# Tuning an antibody Fv against a Rhizopogon kinase domain protein

A glutamate sits in the middle of this site, on a helix that also presents a leucine, a valine and a tryptophan. It belongs to a protein kinase domain-containing protein from Rhizopogon, and the binder facing it is an antibody Fv.

Target sequence: MILEFTTPSYLTTSIRGNIRWAAPELFEVPEDDDENEAAPLLSIECDIYSFGSITLQVLTCKVPYYNVKKDHVVLEQVIRGKKPEPPKELQIALVHWEFIERCWLSRSHRPTVGEVVVFVAREL

Starting Fv: VH: EVQLVQSGAEVKKPGSSVKVSCKASGGTLRGYYVSWVRQAPGQGLEWMGGITSTSGITNYAQKFQGRVTITADESTSTAYMELSSLRSEDTAVYYCARRSIGPESPDDDSWGQGTLVTVSS VL: NFMLTQPHSVSESPGKTVTISCTRSSGDIGIGFVYWYQQRPGSAPTTVIYRYDERMSGVPDRFSGSIDSSSNSASLTISGLKTEDEADYYCQSLDYDTEELVFGGGTKLTVL

Modelled complex:
Amino acid sequence: MILEFTTPSYLTTSIRGNIRWAAPELFEVPEDDDENEAAPLLSIECDIYSFGSITLQVLTCKVPYYNVKKDHVVLEQVIRGKKPEPPKELQIALVHWEFIERCWLSRSHRPTVGEVVVFVAREL
Amino acid sequence: EVQLVQSGAEVKKPGSSVKVSCKASGGTLRGYYVSWVRQAPGQGLEWMGGITSTSGITNYAQKFQGRVTITADESTSTAYMELSSLRSEDTAVYYCARRSIGPESPDDDSWGQGTLVTVSS
Amino acid sequence: NFMLTQPHSVSESPGKTVTISCTRSSGDIGIGFVYWYQQRPGSAPTTVIYRYDERMSGVPDRFSGSIDSSSNSASLTISGLKTEDEADYYCQSLDYDTEELVFGGGTKLTVL
Repeated sequence: MILEFTTPSYLTTSIRGNIRWAAPELFEVPEDDDENEAAPLLSIECDIYSFGSITLQVLTCKVPYYNVKKDHVVLEQVIRGKKPEPPKELQIALVHWEFIERCWLSRSHRPTVGEVVVFVAREL
Repeated sequence: EVQLVQSGAEVKKPGSSVKVSCKASGGTLRGYYVSWVRQAPGQGLEWMGGITSTSGITNYAQKFQGRVTITADESTSTAYMELSSLRSEDTAVYYCARRSIGPESPDDDSWGQGTLVTVSS
Repeated sequence: NFMLTQPHSVSESPGKTVTISCTRSSGDIGIGFVYWYQQRPGSAPTTVIYRYDERMSGVPDRFSGSIDSSSNSASLTISGLKTEDEADYYCQSLDYDTEELVFGGGTKLTVL
């Protein structure tokens, strides 16, 4: 069914399944298998992190971690907290780079949805 | 470690121009944002403008728009700031500073030693 | 356009703790990263804190940065004060609307 391809669950699964855009906390192993911790890990803060990585991709025309071919190496970097690098030859303005970096902060310090809306509105 | 080495002090007359250089010794400006910041005697830090060294994309403080030109030469790892139509209030120490555009920022940020520019008649 | 306001001077005794404030005049303090720079007399500035609260390599852990949305300010806190901490301290943030780097007016720290 065409409607099932456009459901939020498909988009959510695609984002979660692609490590190059995923927040590192999605790969943490909780000590006590707490359901509440799993729910916050799938929250808006994870989407803001992915927005930063998508913004980098839009500005550079390269996937996050474009310099790393193997997905398991990318996963190791994500888990260690290593962030995607912009290509050295491409032109990222300081204001754009700073916003991308804010999206990659620890969960509680990431931009709000409102800040994302203001950021996007400035670029129109 | 990378050192930003700036050109020497200059004495200039009002109405002339000055061009200050900033060389990344032992490193590169590729992938860095280079700022120019000045400090008049007894005053605070004042940002003048900056450049993304690879692209040559510049942005300038409104106060200096039209008088300041910032350039970079990747082949020599050197940035330049030229200030025209000098006045006595432009007497200051001029600093360059680089900031990484990338995830490896903390160990790569650095400031030049400063260049005194004196404007007197 | 916003301004970053710092106290002109602060002083405290060796071994004590001092906090230098940096208040943003308009817009939320969290909208742009806050950097802190140290400038000893006759020397170039050095970066001590980047991205609100992260220390540059080689900066002692007695230096810490924070932000507080309720007062719309950033703070540099220096514990265990030493005489070598006497310097001018500047905060800095990026204005997203003008794309300008905005410096605070600076704070002279005296260790008595």

Nothing here is measured in a lab: the structures and the effect of each mutation are all computed predictions. HC and LC mark the binder's heavy and light chains, each numbered sequentially rather than by an antibody scheme.

The glutamate is target Glu98. At the start, LC Tyr96 hydrogen-bonds to it while LC Phe33 and LC Leu94 rest against it. Nearby, salt bridges join LC Arg51 to target Glu101 and LC Asp97 to target Arg122. Each step modifies the template, meaning the best design so far, and is judged against it.

## 1. HC Arg30 to His

Changing HC Arg30 to His in CDR-H1 is predicted to be harmless, with no real gain. The arginine lies against target Lys88, whereas the histidine hydrogen-bonds to that residue's backbone. One modest contact seems to replace another, and the template stays as it is.

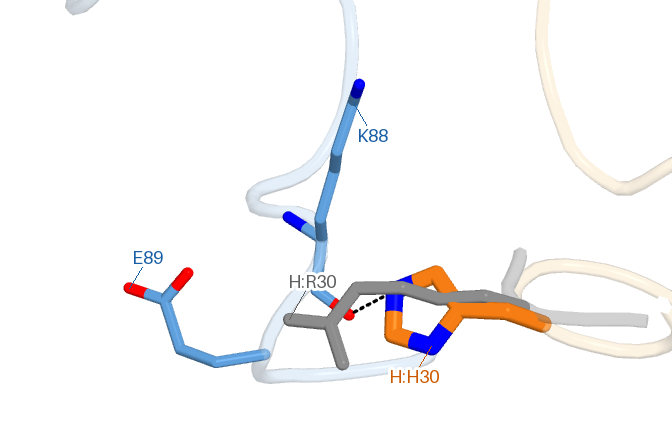
HC Arg30 to His near target Lys88 and Glu89, with the old side chain gray, the new one orange and target residues blue. Here and below, any dashes link polar atoms that lie close in one sampled model; the description keeps to bonds found in a majority of the models.

## 2. HC Tyr33 to Phe, HC Ser55 to Gln, LC Phe33 to Asn

With HC Tyr33 to Phe, HC Ser55 to Gln and LC Phe33 to Asn together, predicted affinity falls sharply. In the template, HC Tyr33 covers target Leu94, HC Ser55 meets target Gln91, and LC Phe33 spreads across target Glu98, Glu101, Arg102 and Leu105.

The variant cannot be placed reliably on the target, so its contacts are unknown. Losing the broad LC ring is a plausible cause, but the three mutations cannot be separated. None is kept.

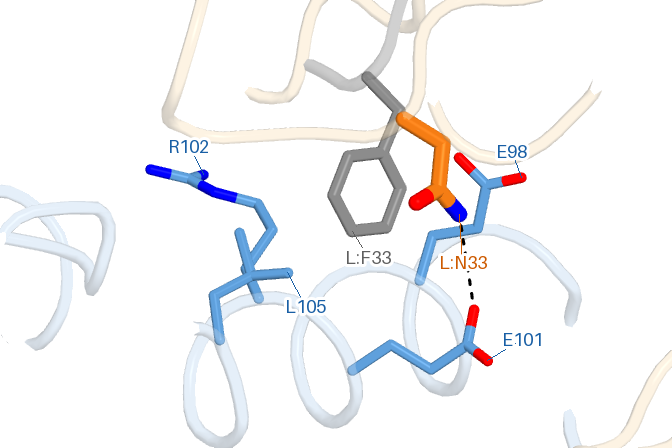
LC Phe33 to Asn, with target Glu98, Glu101, Arg102 and Leu105.

## 3. HC Tyr33 to Lys

On its own, HC Tyr33 to Lys is predicted to be very damaging, and it is dropped. Again there is no trustworthy bound structure to inspect. The CDR-H1 tyrosine offers target Leu94 a flat, largely nonpolar face, for which a flexible, charged lysine is probably a poor substitute.

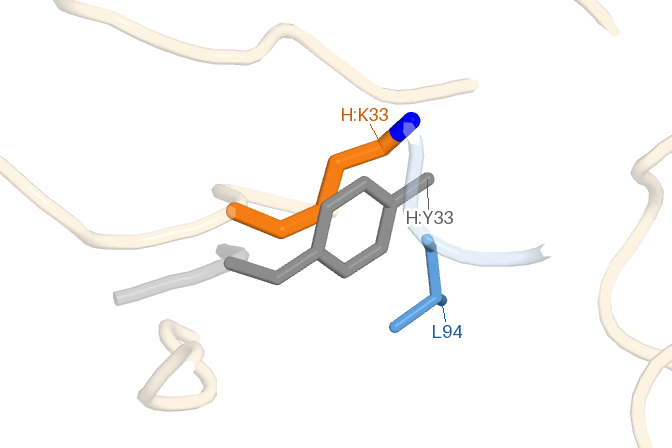
HC Tyr33 to Lys beside target Leu94.

## 4. HC Gly102 to Ile

The variant carrying HC Gly102 to Ile is predicted to bind worse. This CDR-H3 glycine only grazes target Pro86, Trp97 and Glu101. Isoleucine reaches target Glu85, but neighboring HC Pro103 loses its own contact there.

New contacts from HC Ile101 to target Trp97 and from LC Tyr96 to target Arg122 do not compensate. The loop may need glycine's small size or backbone freedom, and the template retains it.

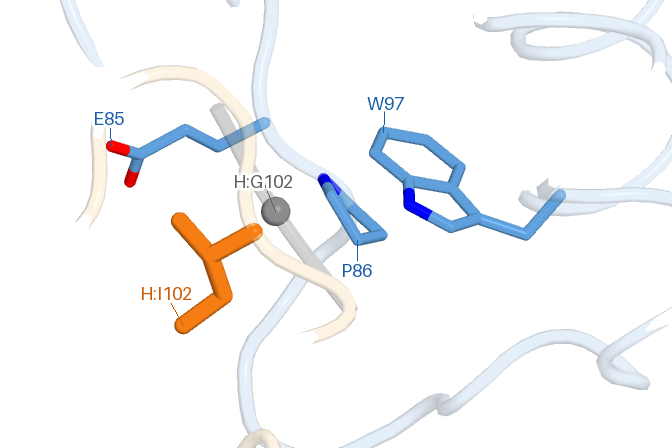
HC Gly102 to Ile among target Glu85, Pro86 and Trp97.

## 5. LC Gly30 to Arg

Predicted affinity rises with LC Gly30 to Arg, and this variant becomes the template. The CDR-L1 position makes a backbone hydrogen bond to target Arg102 both before and after. Meanwhile, LC Ile31 loses its backbone bond to that arginine, and LC Tyr96 loses its bond to the backbone of target Phe99. The contacts do not explain the improvement.

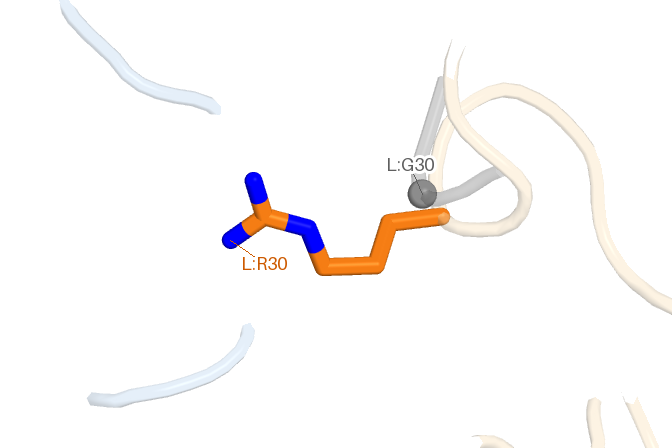
LC Gly30 to Arg, with no target residue near enough to draw.

## 6. HC Arg30 to Gly, LC Ile31 to Asn, LC Phe33 to Lys

Combining HC Arg30 to Gly, LC Ile31 to Asn and LC Phe33 to Lys is expected to hurt badly. On paper, some of the new contacts look attractive: LC Lys33 forms salt bridges with target Glu98 and Glu101, HC Arg99 also pairs with target Glu98, and LC Asn31 gains a backbone bond to target Arg102.

However, the phenylalanine's packing against target Arg102 and Leu105 disappears, LC Tyr96 loses its hydrogen bond to target Glu98, and HC Gly30 cannot reach target Lys88. Charge pairing may be a poor trade for aromatic coverage here, though no single mutation can be blamed. The template is unchanged.

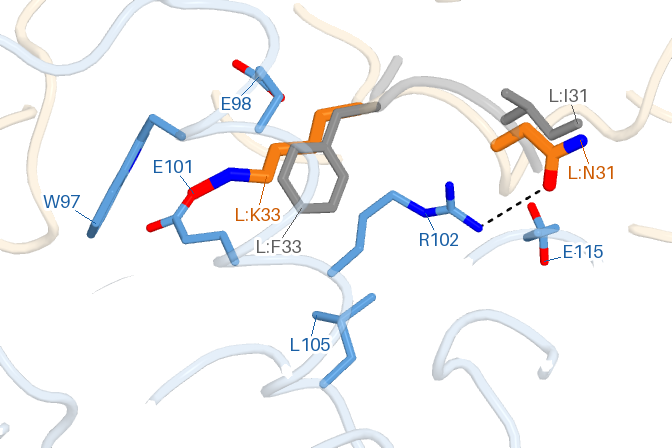
LC Phe33 to Lys and LC Ile31 to Asn, with target Trp97, Glu98, Glu101, Arg102, Leu105 and Glu115.

## 7. HC Arg30 to Ser

HC Arg30 to Ser is predicted to be tolerated, leaving things about level. The short serine hardly reaches target Lys88, against which the arginine rests. Together with step 1, this suggests that the contact contributes little. The template keeps its arginine.

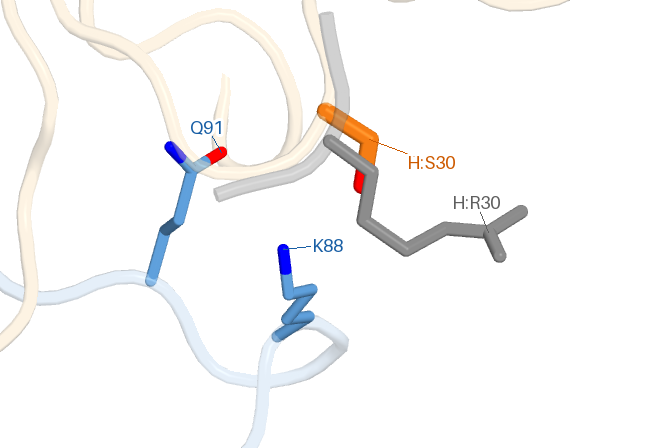
HC Arg30 to Ser near target Lys88 and Gln91.

## 8. LC Glu99 to Phe

In CDR-L3, LC Glu99 to Phe is predicted to be harmful and is not carried forward. Both side chains lean on target Val95, and HC Thr54 even gains a backbone bond to target Gln91, so the contacts give no clear reason. One possibility is that the position prefers a side chain with a polar tip.

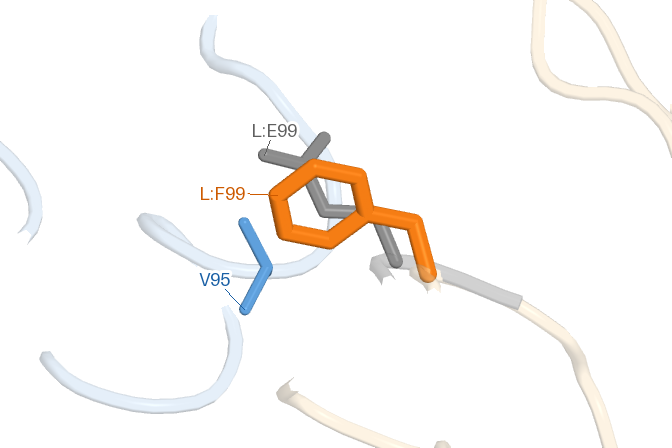
LC Glu99 to Phe beside target Val95.

## 9. HC Gly102 to Tyr, LC Tyr96 to Lys, LC Asp97 to Trp

A design with HC Gly102 to Tyr, LC Tyr96 to Lys and LC Asp97 to Trp is predicted to bind far worse. In the template, LC Tyr96 lies on target Val95 and Glu98 and hydrogen-bonds to target Glu98 and Arg102. Lysine replaces all of that with a backbone bond to target Arg122.

LC Trp97 settles against target Val118 and Arg122 but gives up the aspartate's salt bridge, while HC Tyr102 reaches target Pro86 and Lys88. Gains at the rim apparently cannot repay losses at the center, and replacing the glycine may add a cost, as in step 4. All three are discarded.

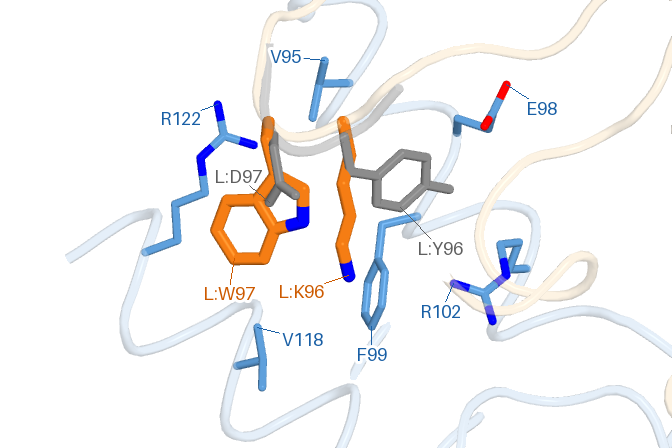
LC Tyr96 to Lys and LC Asp97 to Trp, with target Val95, Glu98, Phe99, Arg102, Val118 and Arg122.

## 10. HC Asp109 to Ser

HC Asp109 to Ser is expected to help, and it joins the template. Neither residue makes a lasting contact with the target, yet other parts of CDR-H3 respond. HC Arg99 now rests on target Leu94 and forms a salt bridge with target Glu98. HC Gly102 gains a backbone bond to target Trp97, while HC Pro103 leaves target Lys83.

A reasonable inference is that removing a negative charge within the loop frees HC Arg99 to face the target.

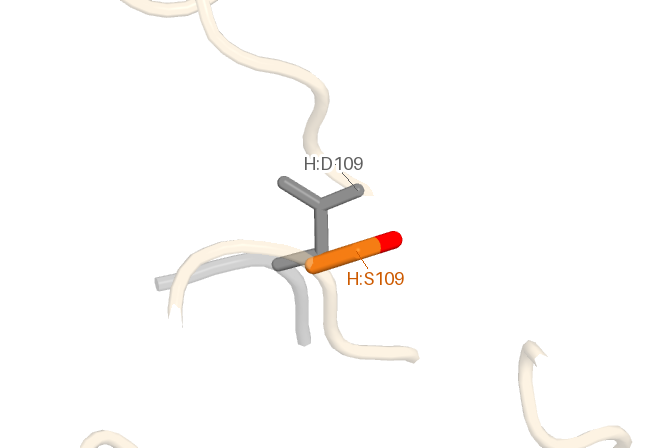
HC Asp109 to Ser, with no target residue within drawing range.

## 11. LC Arg30 to His, LC Phe33 to His, LC Tyr96 to Gln

Predicted affinity falls steeply after LC Arg30 to His, LC Phe33 to His and LC Tyr96 to Gln. LC His30 preserves the backbone bond to target Arg102 and adds contact with target His109. LC His33 hydrogen-bonds to target Glu101, but loses the packing on target Arg102 and the backbone bond to target Glu98.

LC Gln96 merely brushes target Val95, Glu98 and Phe99, which the tyrosine covers. Thinner packing over this helix is a likely cause, although the individual effects are unresolved. The template stands.

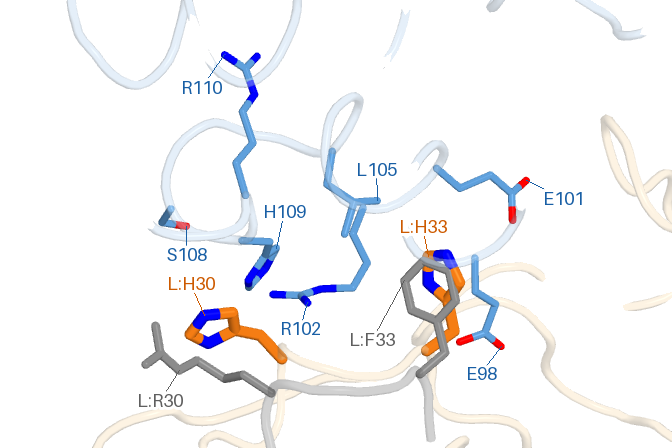
LC Phe33 to His and LC Arg30 to His, with target residues including Glu98, Glu101, Arg102, Leu105 and His109.

## 12. HC Thr52 to Ser, HC Ile101 to Thr, LC Glu99 to Tyr

Together, HC Thr52 to Ser, HC Ile101 to Thr and LC Glu99 to Tyr are predicted to be advantageous, and all enter the template. The heavy chain rearranges around target Gln91. HC Ser52 now sits against it, HC Ser55 gains a backbone bond to it, and HC Thr101 hydrogen-bonds to it, giving up the isoleucine's contacts with target Leu94 and Trp97. HC Thr54 loses a hydrogen bond to the same glutamine, and HC Arg30 leaves target Lys88.

LC Tyr99 keeps the contact with target Val95 and adds packing and a hydrogen bond to target Glu123. Its hydroxyl could explain the contrast with phenylalanine in step 8, but the credit belongs to the whole set.

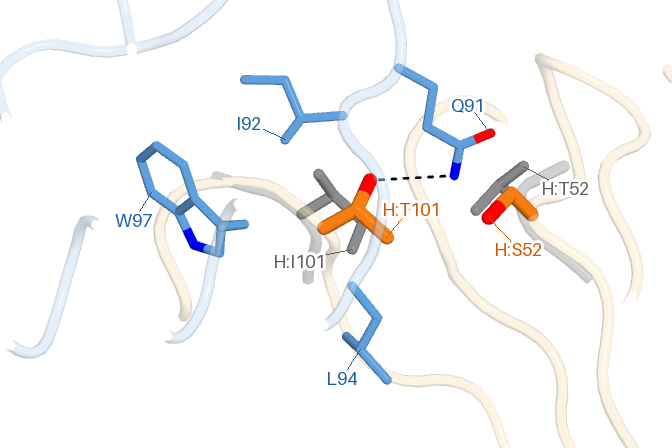
HC Ile101 to Thr and HC Thr52 to Ser, with target Gln91, Ile92, Leu94 and Trp97.

## 13. HC Arg99 to Trp

HC Arg99 to Trp is predicted to be severely harmful and is set aside. Arginine supplies both packing against target Leu94 and a salt bridge to target Glu98, whereas tryptophan finds no stable partner. HC Thr101 also shifts from target Gln91 to Trp97, and HC Ser55 loses its bond to the glutamine. The bulky ring seems to disturb its surroundings as well as removing the charge.

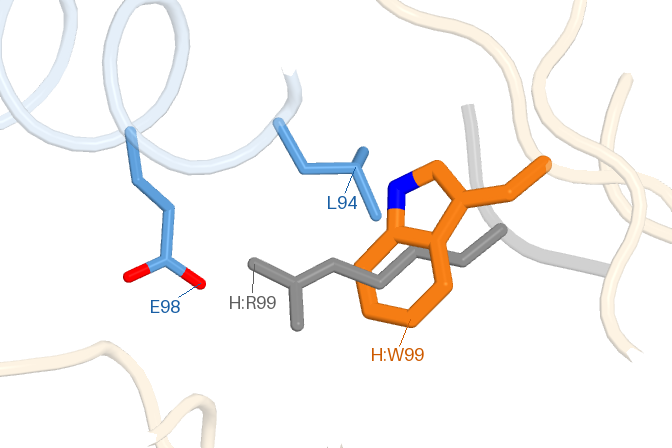
HC Arg99 to Trp, with target Leu94 and Glu98.

## 14. HC Arg99 to Leu

With HC Arg99 to Leu, the Fv is predicted to bind much worse, so arginine stays. No reliable complex emerges. Leucine might suit target Leu94, but it cannot pair with target Glu98. Since hydrophobic replacements of different sizes both fare poorly, arginine's charge and reach probably matter.

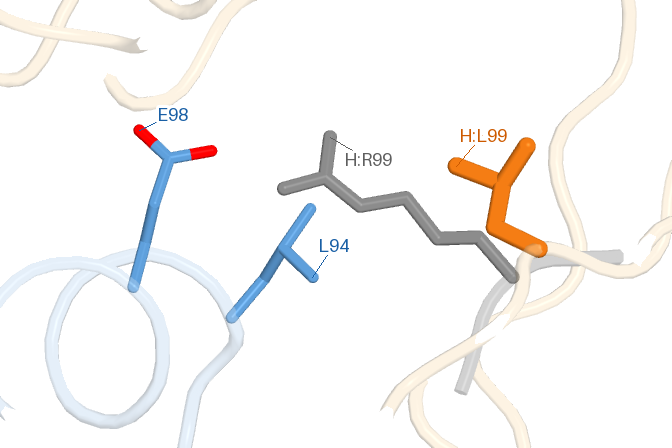
HC Arg99 to Leu, overlaid on the template's pose, with target Leu94 and Glu98.

## The resulting design

The best design is the one from step 12, which is predicted to bind far better than the start. It carries HC Thr52 to Ser, HC Ile101 to Thr, HC Asp109 to Ser, LC Gly30 to Arg and LC Glu99 to Tyr, and its interface is modelled with confidence.

Final Fv: VH: EVQLVQSGAEVKKPGSSVKVSCKASGGTLRGYYVSWVRQAPGQGLEWMGGISSTSGITNYAQKFQGRVTITADESTSTAYMELSSLRSEDTAVYYCARRSTGPESPDDSSWGQGTLVTVSS VL: NFMLTQPHSVSESPGKTVTISCTRSSGDIRIGFVYWYQQRPGSAPTTVIYRYDERMSGVPDRFSGSIDSSSNSASLTISGLKTEDEADYYCQSLDYDTYELVFGGGTKLTVL

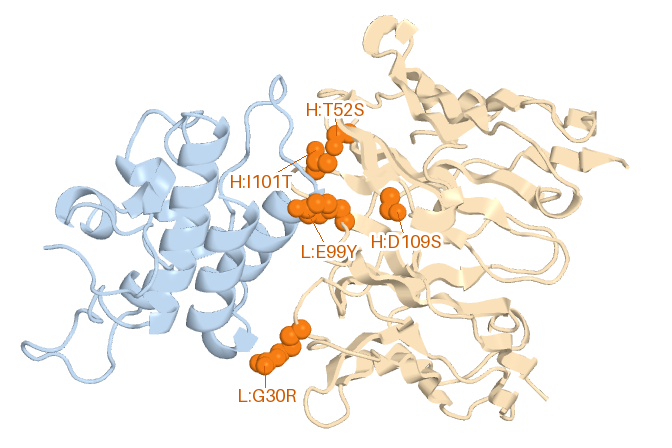
The whole final complex, with the target pale blue, the binder pale orange and side chains that differ from the start as orange spheres.

## What this target wants

The predictions favor aromatic coverage of the helix around target Glu98, combined with a well-placed positive charge. That means Phe at LC 33, Tyr at LC 96, Tyr at HC 33 over target Leu94, and Arg at HC 99 reaching the glutamate. The evidence for the two LC rings comes only from combined mutations.

Around that core, they favor small hydroxyl side chains at HC 52 and HC 101 beside target Gln91, as a set with Tyr at LC 99 toward target Glu123. Ser at HC 109 and Arg at LC 30 are also expected to help, perhaps indirectly, while HC 30 accepts Arg, His or Ser.

They argue against bulk at HC 102, lysine at HC 33, phenylalanine at LC 99, hydrophobic replacements for HC Arg99, and trading the central LC rings for more polar side chains, even when new salt bridges or hydrogen bonds appear.